# Designing a minibinder against a Streptomyces NAD(P)-binding domain-containing protein

The target is an NAD(P)-binding domain-containing protein from Streptomyces.

Target sequence: MARVAVLSAGSWGTTLAKVFADAGSDVSIHARRPGVVAEINVRHQNARYLPEVVLPDRFRATADPLEALAGARHAVLSIPAQALRANLAAWAPHIEPDAVVVSSMSACFSTRSVEDVADRGR

Starting binder: GMDIETERLSDKLVRIRINITFYDEKKKKELTFRIDFLLLKAGKRIFILAGLEYLGDDDDDDDDDDDDILKLYEQLSKYSKEIDNSILLHPIFQ

Predicted complex (target, then binder):
Amino acid sequence: MARVAVLSAGSWGTTLAKVFADAGSDVSIHARRPGVVAEINVRHQNARYLPEVVLPDRFRATADPLEALAGARHAVLSIPAQALRANLAAWAPHIEPDAVVVSSMSACFSTRSVEDVADRGR
Amino acid sequence: GMDIETERLSDKLVRIRINITFYDEKKKKELTFRIDFLLLKAGKRIFILAGLEYLGDDDDDDDDDDDDILKLYEQLSKYSKEIDNSILLHPIFQ
């Protein structure tokens, strides 16, 4: 049973998932590409983002974001700040809680951490 | 070095800020990364929004973010249990 879900398996998400898995958490990371899923689940590798690193057995991947979230007490949204709003909109119907909560999260992003990251590159 | 700061932003929202500074022997300079984790409790689940900011000197080519991420991973691996304890075991809404 996965305790931590990571959405999605870019370089940052893969890095965070590895950190949590090394600390002992069961991690399920969402990866869109089936080849990446197989590389992680079968070969315990991600050569693109963590070359020469062997991933622990508790580090697993799935192509279905709802599968990653199932049974997870923690859901990590690990995407670049500039893409965050678009991805939250796409994931809102699948995220528990509902769209009102997603809007509240977006507003919290805008007032502190998201603005620090999203707007630094004017 | 690693520094962790915690700030409660509301009854449902906590920010945990991790600053990691290390010397990059290849670039011969210090690199600093700031990672913000926004912990939001919604129902039975805690959502963690993770933002990354490069705060180091940027007088070299920093278009290659993959190299910087790999260096950050190497530093994060040193602190994996402290990060897990600060983020995943945080008693956010006790």
């Amino acid at each position: 049973m996965a305790r931590v879900a990571v959405l999605s398996a870019g370089s940052w998400g893969t890095t965070l998932a590895k950190v949590f898995a090394d600390a002992g958490s069961d991690v399920s990371i969402h990866a869109r590409r089936p080849g990446v899923v197989a590389e992680i689940n079968v070969r315990h590798q991600n050569a693109r983002y963590l070359p020469e690193v062997v991933l622990p057995d508790r580090f697993r991947a799935t192509a279905d974001p709802l599968e990653a979230l199932a049974g997870a007490r923690h859901a990590v949204l690990s995407i670049p700040a500039q893409a965050l709003r678009a991805n939250l909109a796409a994931w809102a119907p699948h995220i528990e809680p509902d769209a009102v909560v997603v809007s509240s999260m977006s507003a919290c992003f805008s007032t502190r951490s998201v603005e620090d990251v999203a707007d630094r590159g004017r | 070095g690693m520094d962790i700061e915690t700030e409660r932003l509301s009854d449902k929202l906590v920010r945990i800020r991790i600053n990691i500074t290390f010397y990059d022997e290849k670039k011969k300079k210090e690199l600093t990364f700031r990672i913000d984790f926004l912990l939001l409790k919604a129902g039975k689940r805690i959502f963690i929004l993770a933002g990354l900011e490069y705060l180091g000197d940027d007088d070299d080519d920093d278009d290659d973010d993959d190299d910087d991420i790999l260096k950050l991973y190497e530093q994060l691996s040193k602190y994996s249990k402290e990060i897990d304890n600060s983020i995943l075991l945080h008693p956010i809404f006790q």

The effect of each change is inferred from how a model scores the interface, so structures and outcomes alike are computed, not measured.

## The binder's strands and the edge of the target's sheet

Problem. How does p.Phe37Trp/p.Ala42Asn, in binder strand 3, compare with the starting design, the first incumbent?

Solution. The candidate is far inferior by the score. Binder Phe37 rests against target Leu16, while binder Ala42 only grazes target Val101. With both changed, the model cannot place the binder reliably. Tryptophan may be too large here, though its effect is not isolated.

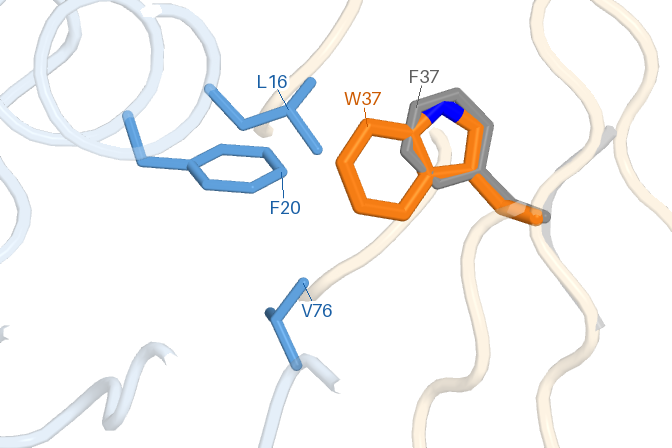
Binder change p.Phe37Trp, overlaid on the starting pose, with the old side chain gray, the new one orange, and target Leu16, Phe20 and Val76 blue. Each close-up shows one of several predicted models, with close polar atoms joined by dashes; the text counts only contacts that most of the models share.

Problem. What follows from p.Arg15Leu/p.Arg45Glu/p.Ile69Ala, in strand 2, strand 4 and the helix?

Solution. The calculation disfavors it, and its pose is uncertain. In the incumbent, Arg45 hydrogen-bonds to the backbone of target Leu69 and Ala72, while the other two residues make little contact. Glutamate cannot donate such bonds, a plausible cause of the loss.

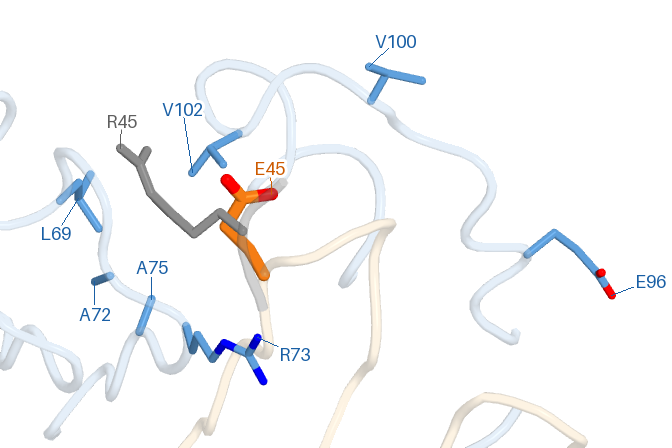
Binder change p.Arg45Glu near target Leu69, Ala72 and Glu96.

Problem. How does p.Ala42Ile/p.Leu49Phe/p.Leu88Tyr fare?

Solution. By the model, it is much less likely to bind, and no clear arrangement emerges. Binder Leu49, in strand 4, ordinarily sits among target Leu77, Met105 and Phe109, and the binder helix's Leu88 meets target Val4, Phe20 and His74. Rigid aromatic rings may crowd either site.

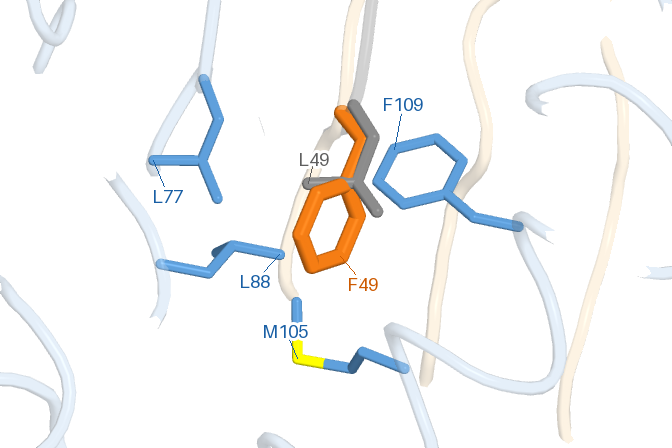
Binder change p.Leu49Phe on the starting pose, among target Leu77, Met105 and Phe109.

Problem. What does p.Glu7Gly/p.Leu49Met/p.Ile87Trp do?

Solution. It is strongly disfavored by the calculation, with no dependable pose. Besides replacing binder Leu49, it puts a large ring where binder Ile87 touches target Phe20. Binder Glu7 has no lasting contact, but glycine could loosen strand 1, so any of the three may contribute.

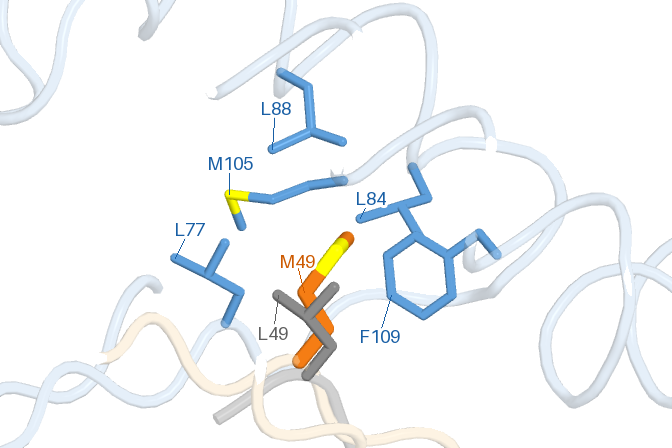
Binder change p.Leu49Met on the starting pose, beside target Leu77, Met105 and Phe109.

## The binder's helix and the target's helical face

Problem. Where does p.Glu7Ala/p.Arg34Tyr/p.Leu70Phe stand?

Solution. It is about level by the score, and the incumbent stays. In the binder's helix, Leu70 touches target Pro51, and phenylalanine also reaches target Leu50 and Val53. The two strand positions remain out of steady contact. Covering more of this target loop brings no evident gain.

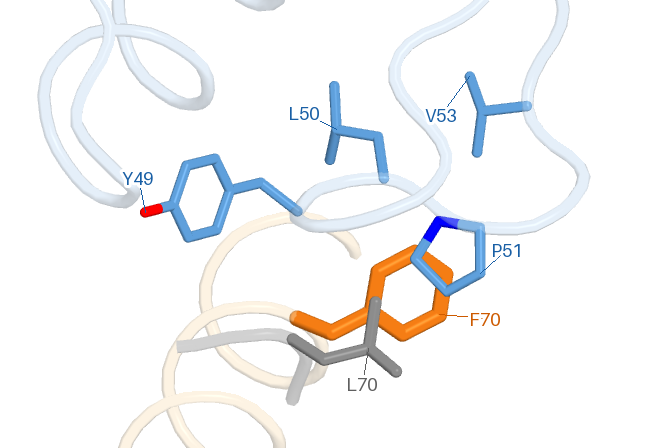
Binder change p.Leu70Phe against target Leu50, Pro51 and Val53.

Problem. What happens with p.Ala50Ile/p.Leu76Phe/p.Asp84Pro, in strand 4 and the helix?

Solution. The calculation has no real preference, so the changes are not kept. Binder Ile50 reaches target Leu16, Val76 and Ser78, and binder Phe76 trades target Trp12 for Leu16. Binder Pro84 adds target Val19 and Phe20 but lacks aspartate's hydrogen bond to target Ser25. The binder shifts, losing some packing on target Met105 and Pro51, so gains and losses may cancel.

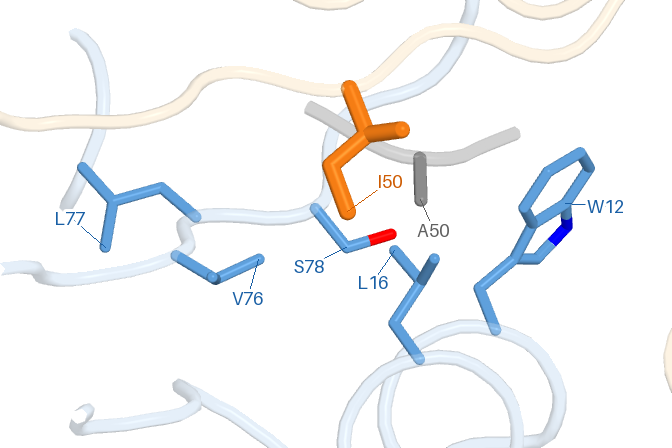
Binder change p.Ala50Ile among target Leu16, Val76 and Ser78.

## The binder's sheet around target Trp12 and Leu16

Problem. How does p.Ile35Phe/p.Leu38Phe/p.Ile46Gln compare?

Solution. By the score it is far inferior, and its placement is unresolved. In the incumbent's strand 3, Ile35 meets target Trp12 and Leu38 meets target Phe109. Binder Ile46 pairs its backbone with target Arg73 and Ala75 and leans on target His74. The rings may not fit, and glutamine may support that strand pairing less well than β-branched isoleucine.

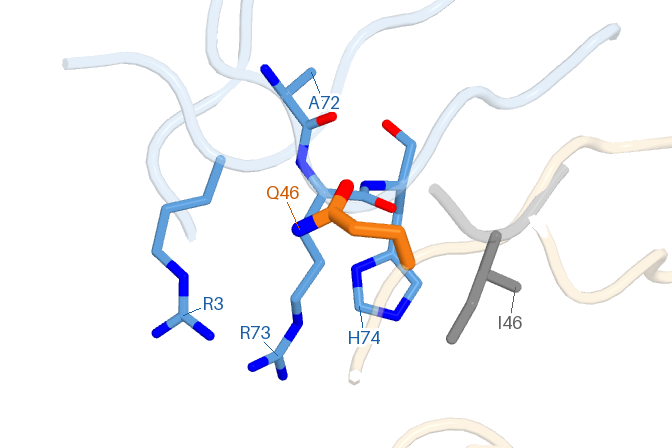
Binder change p.Ile46Gln on the starting pose, beside target Arg73 and His74.

Problem. What is the effect of p.Phe37Ala/p.Glu53Met/p.Leu76Lys?

Solution. The model finds this candidate much less likely to bind and settles on no pose. Alanine removes the ring that covers target Leu16, and lysine brings a charge where binder Leu76 lies against target Trp12 and Val19. Both plausibly spoil hydrophobic packing, whereas binder Glu53 has no stable contact to lose.

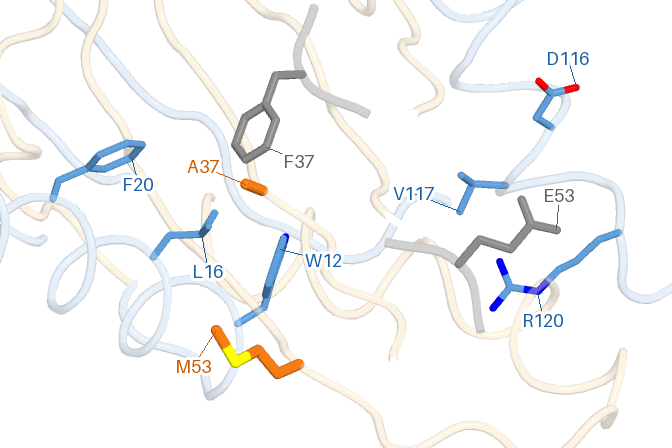
Binder changes p.Phe37Ala/p.Glu53Met on the starting pose, with target Trp12, Leu16, Phe20 and Arg120.

Problem. How does p.Glu7Ser/p.Phe37Tyr fare?

Solution. It is heavily disfavored by the calculation, again without a reliable pose. Binder position 7 lacks steady contact and accepts alanine in an earlier candidate, so suspicion falls on tyrosine. Its hydroxyl may be costly to bury beside target Leu16.

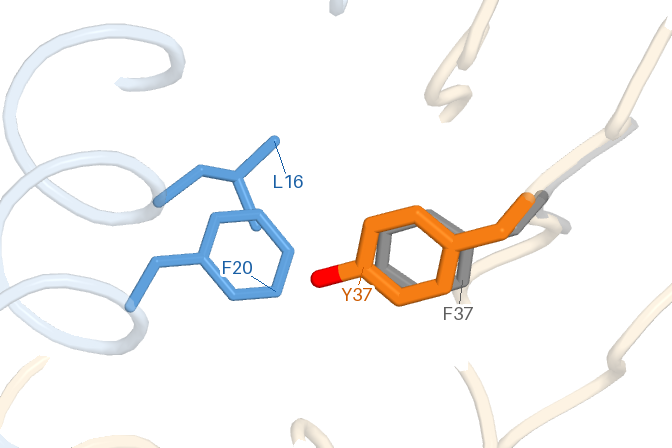
Binder change p.Phe37Tyr on the starting pose, next to target Leu16 and Phe20.

Problem. What comes of p.Ile35Glu/p.Leu52Ser, in strands 3 and 4?

Solution. The pair is far inferior by the score. Both original side chains lie against target Trp12, and with polar replacements the model finds no convincing fit. That indole ring probably needs nonpolar neighbors.

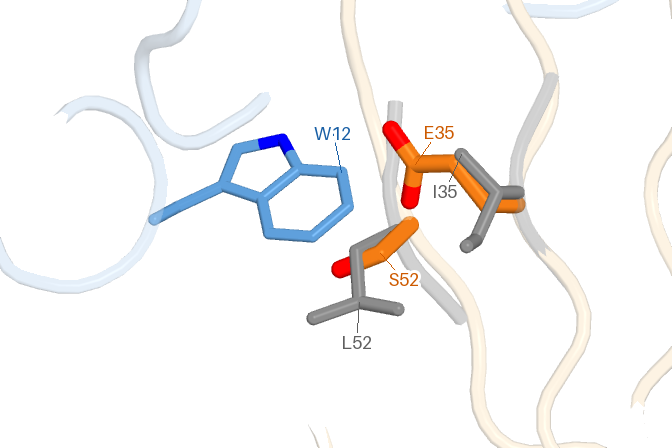
Binder changes p.Ile35Glu/p.Leu52Ser on the starting pose, around target Trp12.

Problem. What comes of p.Asp3Arg/p.Gly51Ser/p.Leu52Val, in strands 1 and 4?

Solution. The calculation strongly favors it, and it becomes the incumbent. Binder Ser51 gains a contact with target Ala81, binder Val52 keeps target Trp12, and binder Arg3 has no steady partner. As the pose shifts, binder Leu9 and Leu38 reach target Leu88, and binder Lys12 reaches target Pro97. Some packing on target Met105 and a hydrogen bond to target Trp12 are lost. Replacing flexible glycine and adding β-branched valine may steady strand 4, but no single change can be credited.

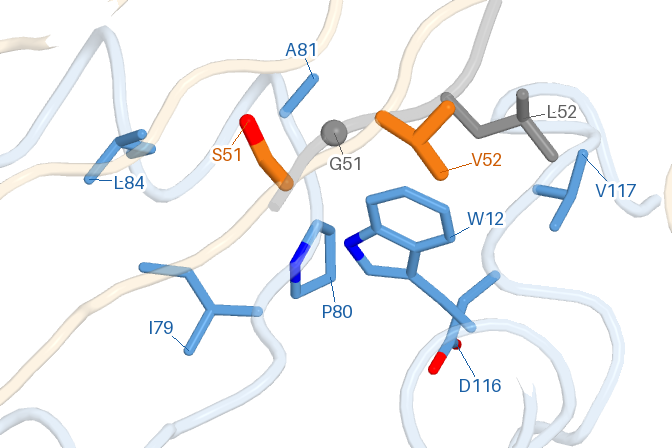
Binder changes p.Gly51Ser/p.Leu52Val with target Trp12, Ile79 and Ala81.

## The paired strands and the neighboring helix

Problem. How does p.Leu9Ala/p.Ala50Ile compare with this new incumbent?

Solution. It is much less likely to bind, by the model. Binder Ala9, in strand 1, no longer reaches target Leu88. Binder Ile50 touches target Leu16 and Val76 but loses alanine's backbone bonds to target Leu77 and Ile79, and the shifted pose parts binder Ile35 from target Trp12. Isoleucine makes those backbone bonds in the earlier, level candidate, so its effect seems to depend on the surrounding sequence.

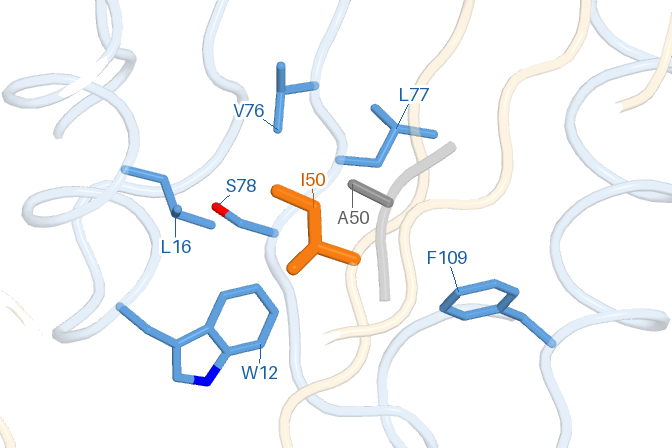
Binder change p.Ala50Ile near target Leu16, Val76 and Leu77.

Problem. What does p.Ile46Val/p.Ser51Lys/p.Leu76Ala do?

Solution. The result is far inferior by the score, with no trustworthy pose. The changes shorten the side chains facing target His74 and Trp12 and put a long, charged one beside target Ala81. Lost packing or crowding could be responsible.

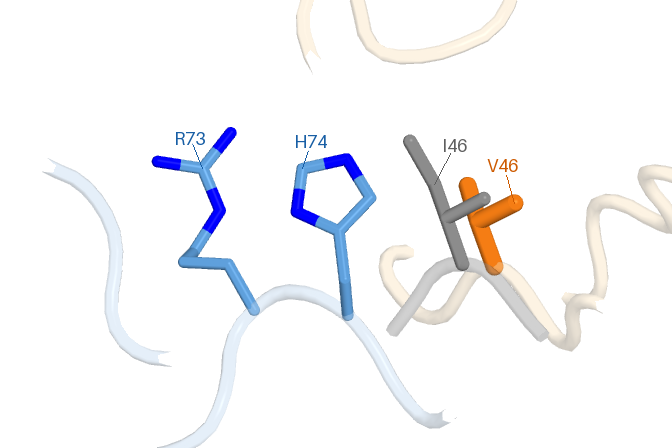
Binder change p.Ile46Val on the earlier pose, beside target Arg73 and His74.

Problem. Where does p.Ala50Met/p.Asp58Gln/p.Ser80Met stand?

Solution. The calculation disfavors it sharply and leaves its position uncertain. Binder Asp58 lies in a loop without steady contact, and the helix's Ser80 only brushes target Val19, Asp22 and Ala23. Methionine may lack room there, or may disturb the backbone pairing at binder position 50.

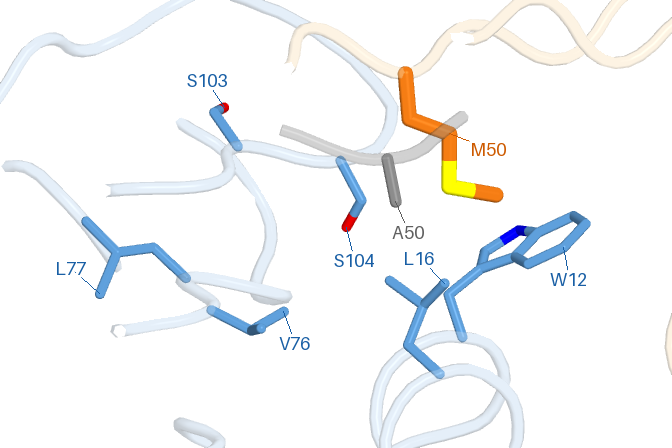
Binder change p.Ala50Met among target Trp12, Leu16 and Leu77.

Problem. How does p.Arg45Lys/p.Asp84Asn, in strand 4 and the helix, fare?

Solution. It is superior by the score, and both changes are carried forward. Binder Lys45 keeps the hydrogen bonds to the backbone of target Leu69 and Ala72, though not arginine's packing. Binder Asn84 retains target Ala23, adds target Phe20 and restores a hydrogen bond to target Ser25, while binder Leu76 regains target Val19. A neutral amide may suit this largely nonpolar patch better than a carboxylate, although neither change is tested alone.

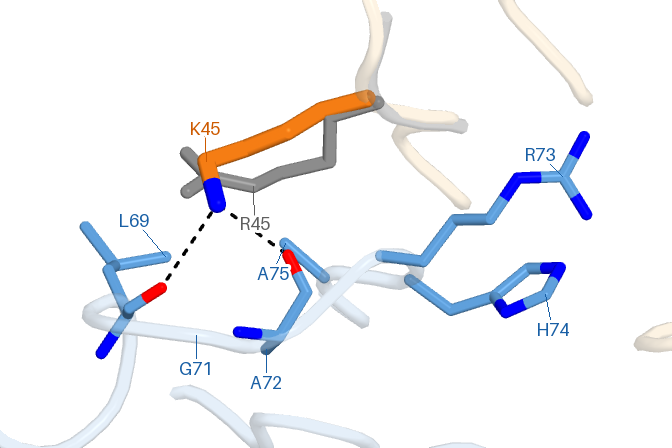
Binder change p.Arg45Lys beside target Leu69, Ala72 and Ala75.

Problem. What follows from p.Ile46Thr/p.Ala50Leu/p.Asp65Glu?

Solution. By the model, it is less likely to bind than the incumbent. Binder Thr46 preserves isoleucine's contacts, and binder position 65 has no steady ones either way. Binder Leu50 gains target Trp12, Leu16 and Ser78 but drops the backbone bond to target Ile79. The pose moves, separating binder Lys12 from target Pro97 and binder Ile35 from target Trp12. Extra packing apparently fails to repay these losses.

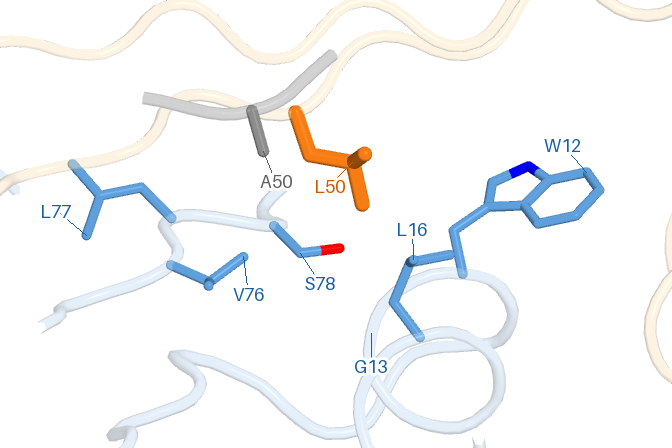
Binder change p.Ala50Leu against target Trp12, Leu16 and Ser78.

Problem. What is the effect of p.Ile46Gly/p.Asn85Asp?

Solution. This candidate is strongly disfavored by the calculation. In a shifted pose, binder Gly46 loses both the backbone pairing with target Arg73 and Ala75 and the contact with target His74. Binder position 85, in the helix, has no steady partner before or after, so fraying of strand 4 at the glycine is the likelier explanation.

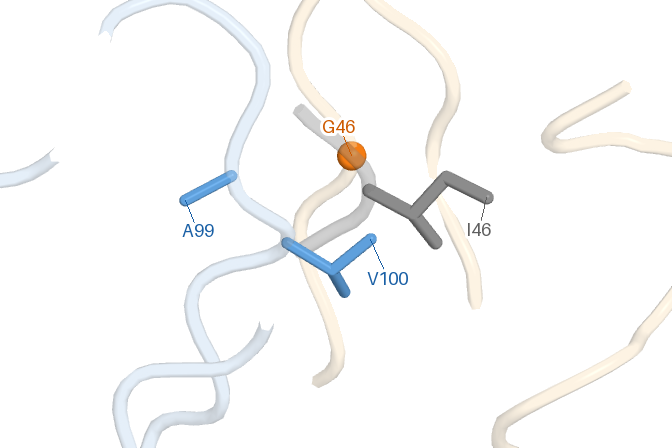
Binder change p.Ile46Gly near target Ala99 and Val100, with the old binder overlaid on the candidate's pose.

Problem. How does p.Ile46Pro/p.Ala50Ser/p.Ser80Ala compare?

Solution. It is far inferior by the score and docks differently. Binder Pro46 now pairs with target Val101, and binder Ser50 with target Ser103 and Met105, while binder position 80 still touches target Val19. Proline has no backbone amide hydrogen, which probably undermines the original strand pairing.

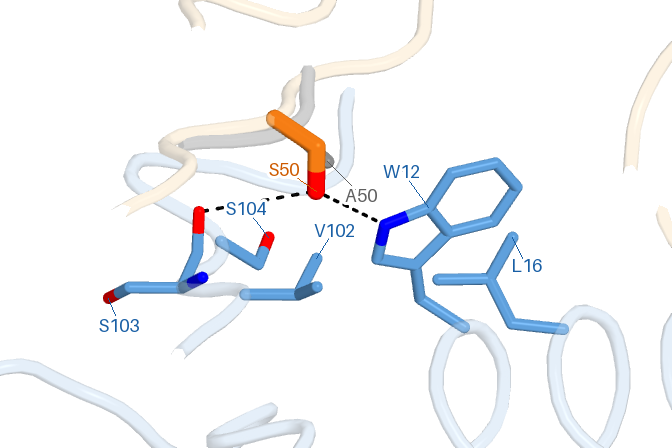
Binder change p.Ala50Ser near target Trp12 and Ser103, with the old binder overlaid on the candidate's pose.

Problem. What happens with p.Glu30Arg/p.Ser80Ala, in strand 3 and the helix?

Solution. The model finds it about as likely to bind, and the incumbent stays. Binder position 30 makes no steady contact in either form. Binder Ala80 only skims target Val19, which serine presses against, while binder Tyr73 gains target Val53. This tolerance suggests that the previous candidate's loss comes from binder positions 46 or 50.

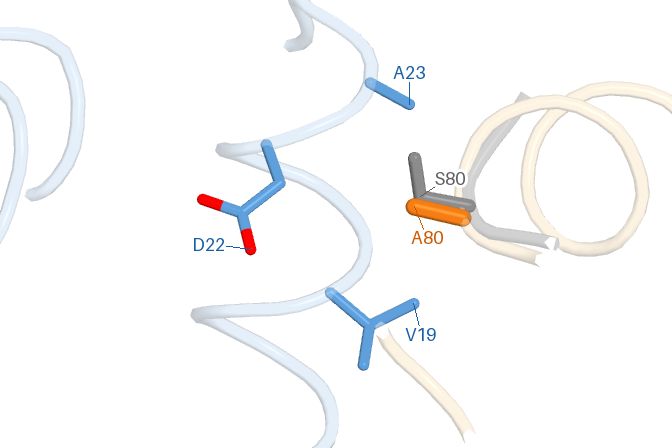
Binder change p.Ser80Ala facing target Val19, Asp22 and Ala23.

## The whole interface

The best design carries p.Asp3Arg/p.Arg45Lys/p.Gly51Ser/p.Leu52Val/p.Asp84Asn. It is far superior to the start by the score, and its interface is predicted with confidence.

Final binder: GMRIETERLSDKLVRIRINITFYDEKKKKELTFRIDFLLLKAGKKIFILASVEYLGDDDDDDDDDDDDILKLYEQLSKYSKEINNSILLHPIFQ

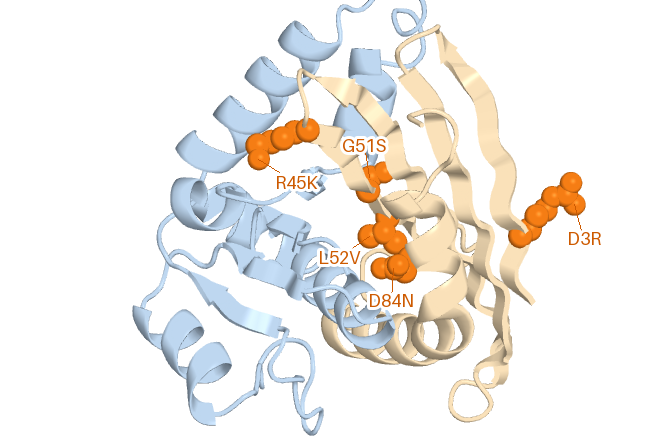
The final complex, with the target pale blue, the binder pale orange and the side chains that differ from the start as orange spheres.

The predictions favor a binder that extends the target's sheet, with binder Ile46, Ile48 and Ala50 pairing along target Arg73 to Ile79. Since the changes come in groups, preferences at single positions are inferences. Along this binder strand, they point to a hydrogen-bond donor such as lysine at 45, isoleucine at 46, small alanine at 50, and serine and valine at 51 and 52.

They also favor nonpolar cover on either side of that pairing. Binder Ile35, Val52 and Leu76 surround target Trp12, binder Phe37 meets target Leu16, and binder Ile87 and Leu88 meet target Phe20. Binder Leu38 and Leu49 share target Leu84. Along the helix, binder Tyr73 hydrogen-bonds to target Lys18 and Asp22, and binder Asn84 to target Ser25.

The calculation disfavors candidates with glycine or proline at binder position 46, charges facing target Trp12, or replacements for binder Phe37 or Leu49. Larger side chains at binder position 50 can add contacts, yet no candidate carrying one is favored. The predictions prefer intact backbone pairing and well-fitted hydrophobic side chains to added bulk.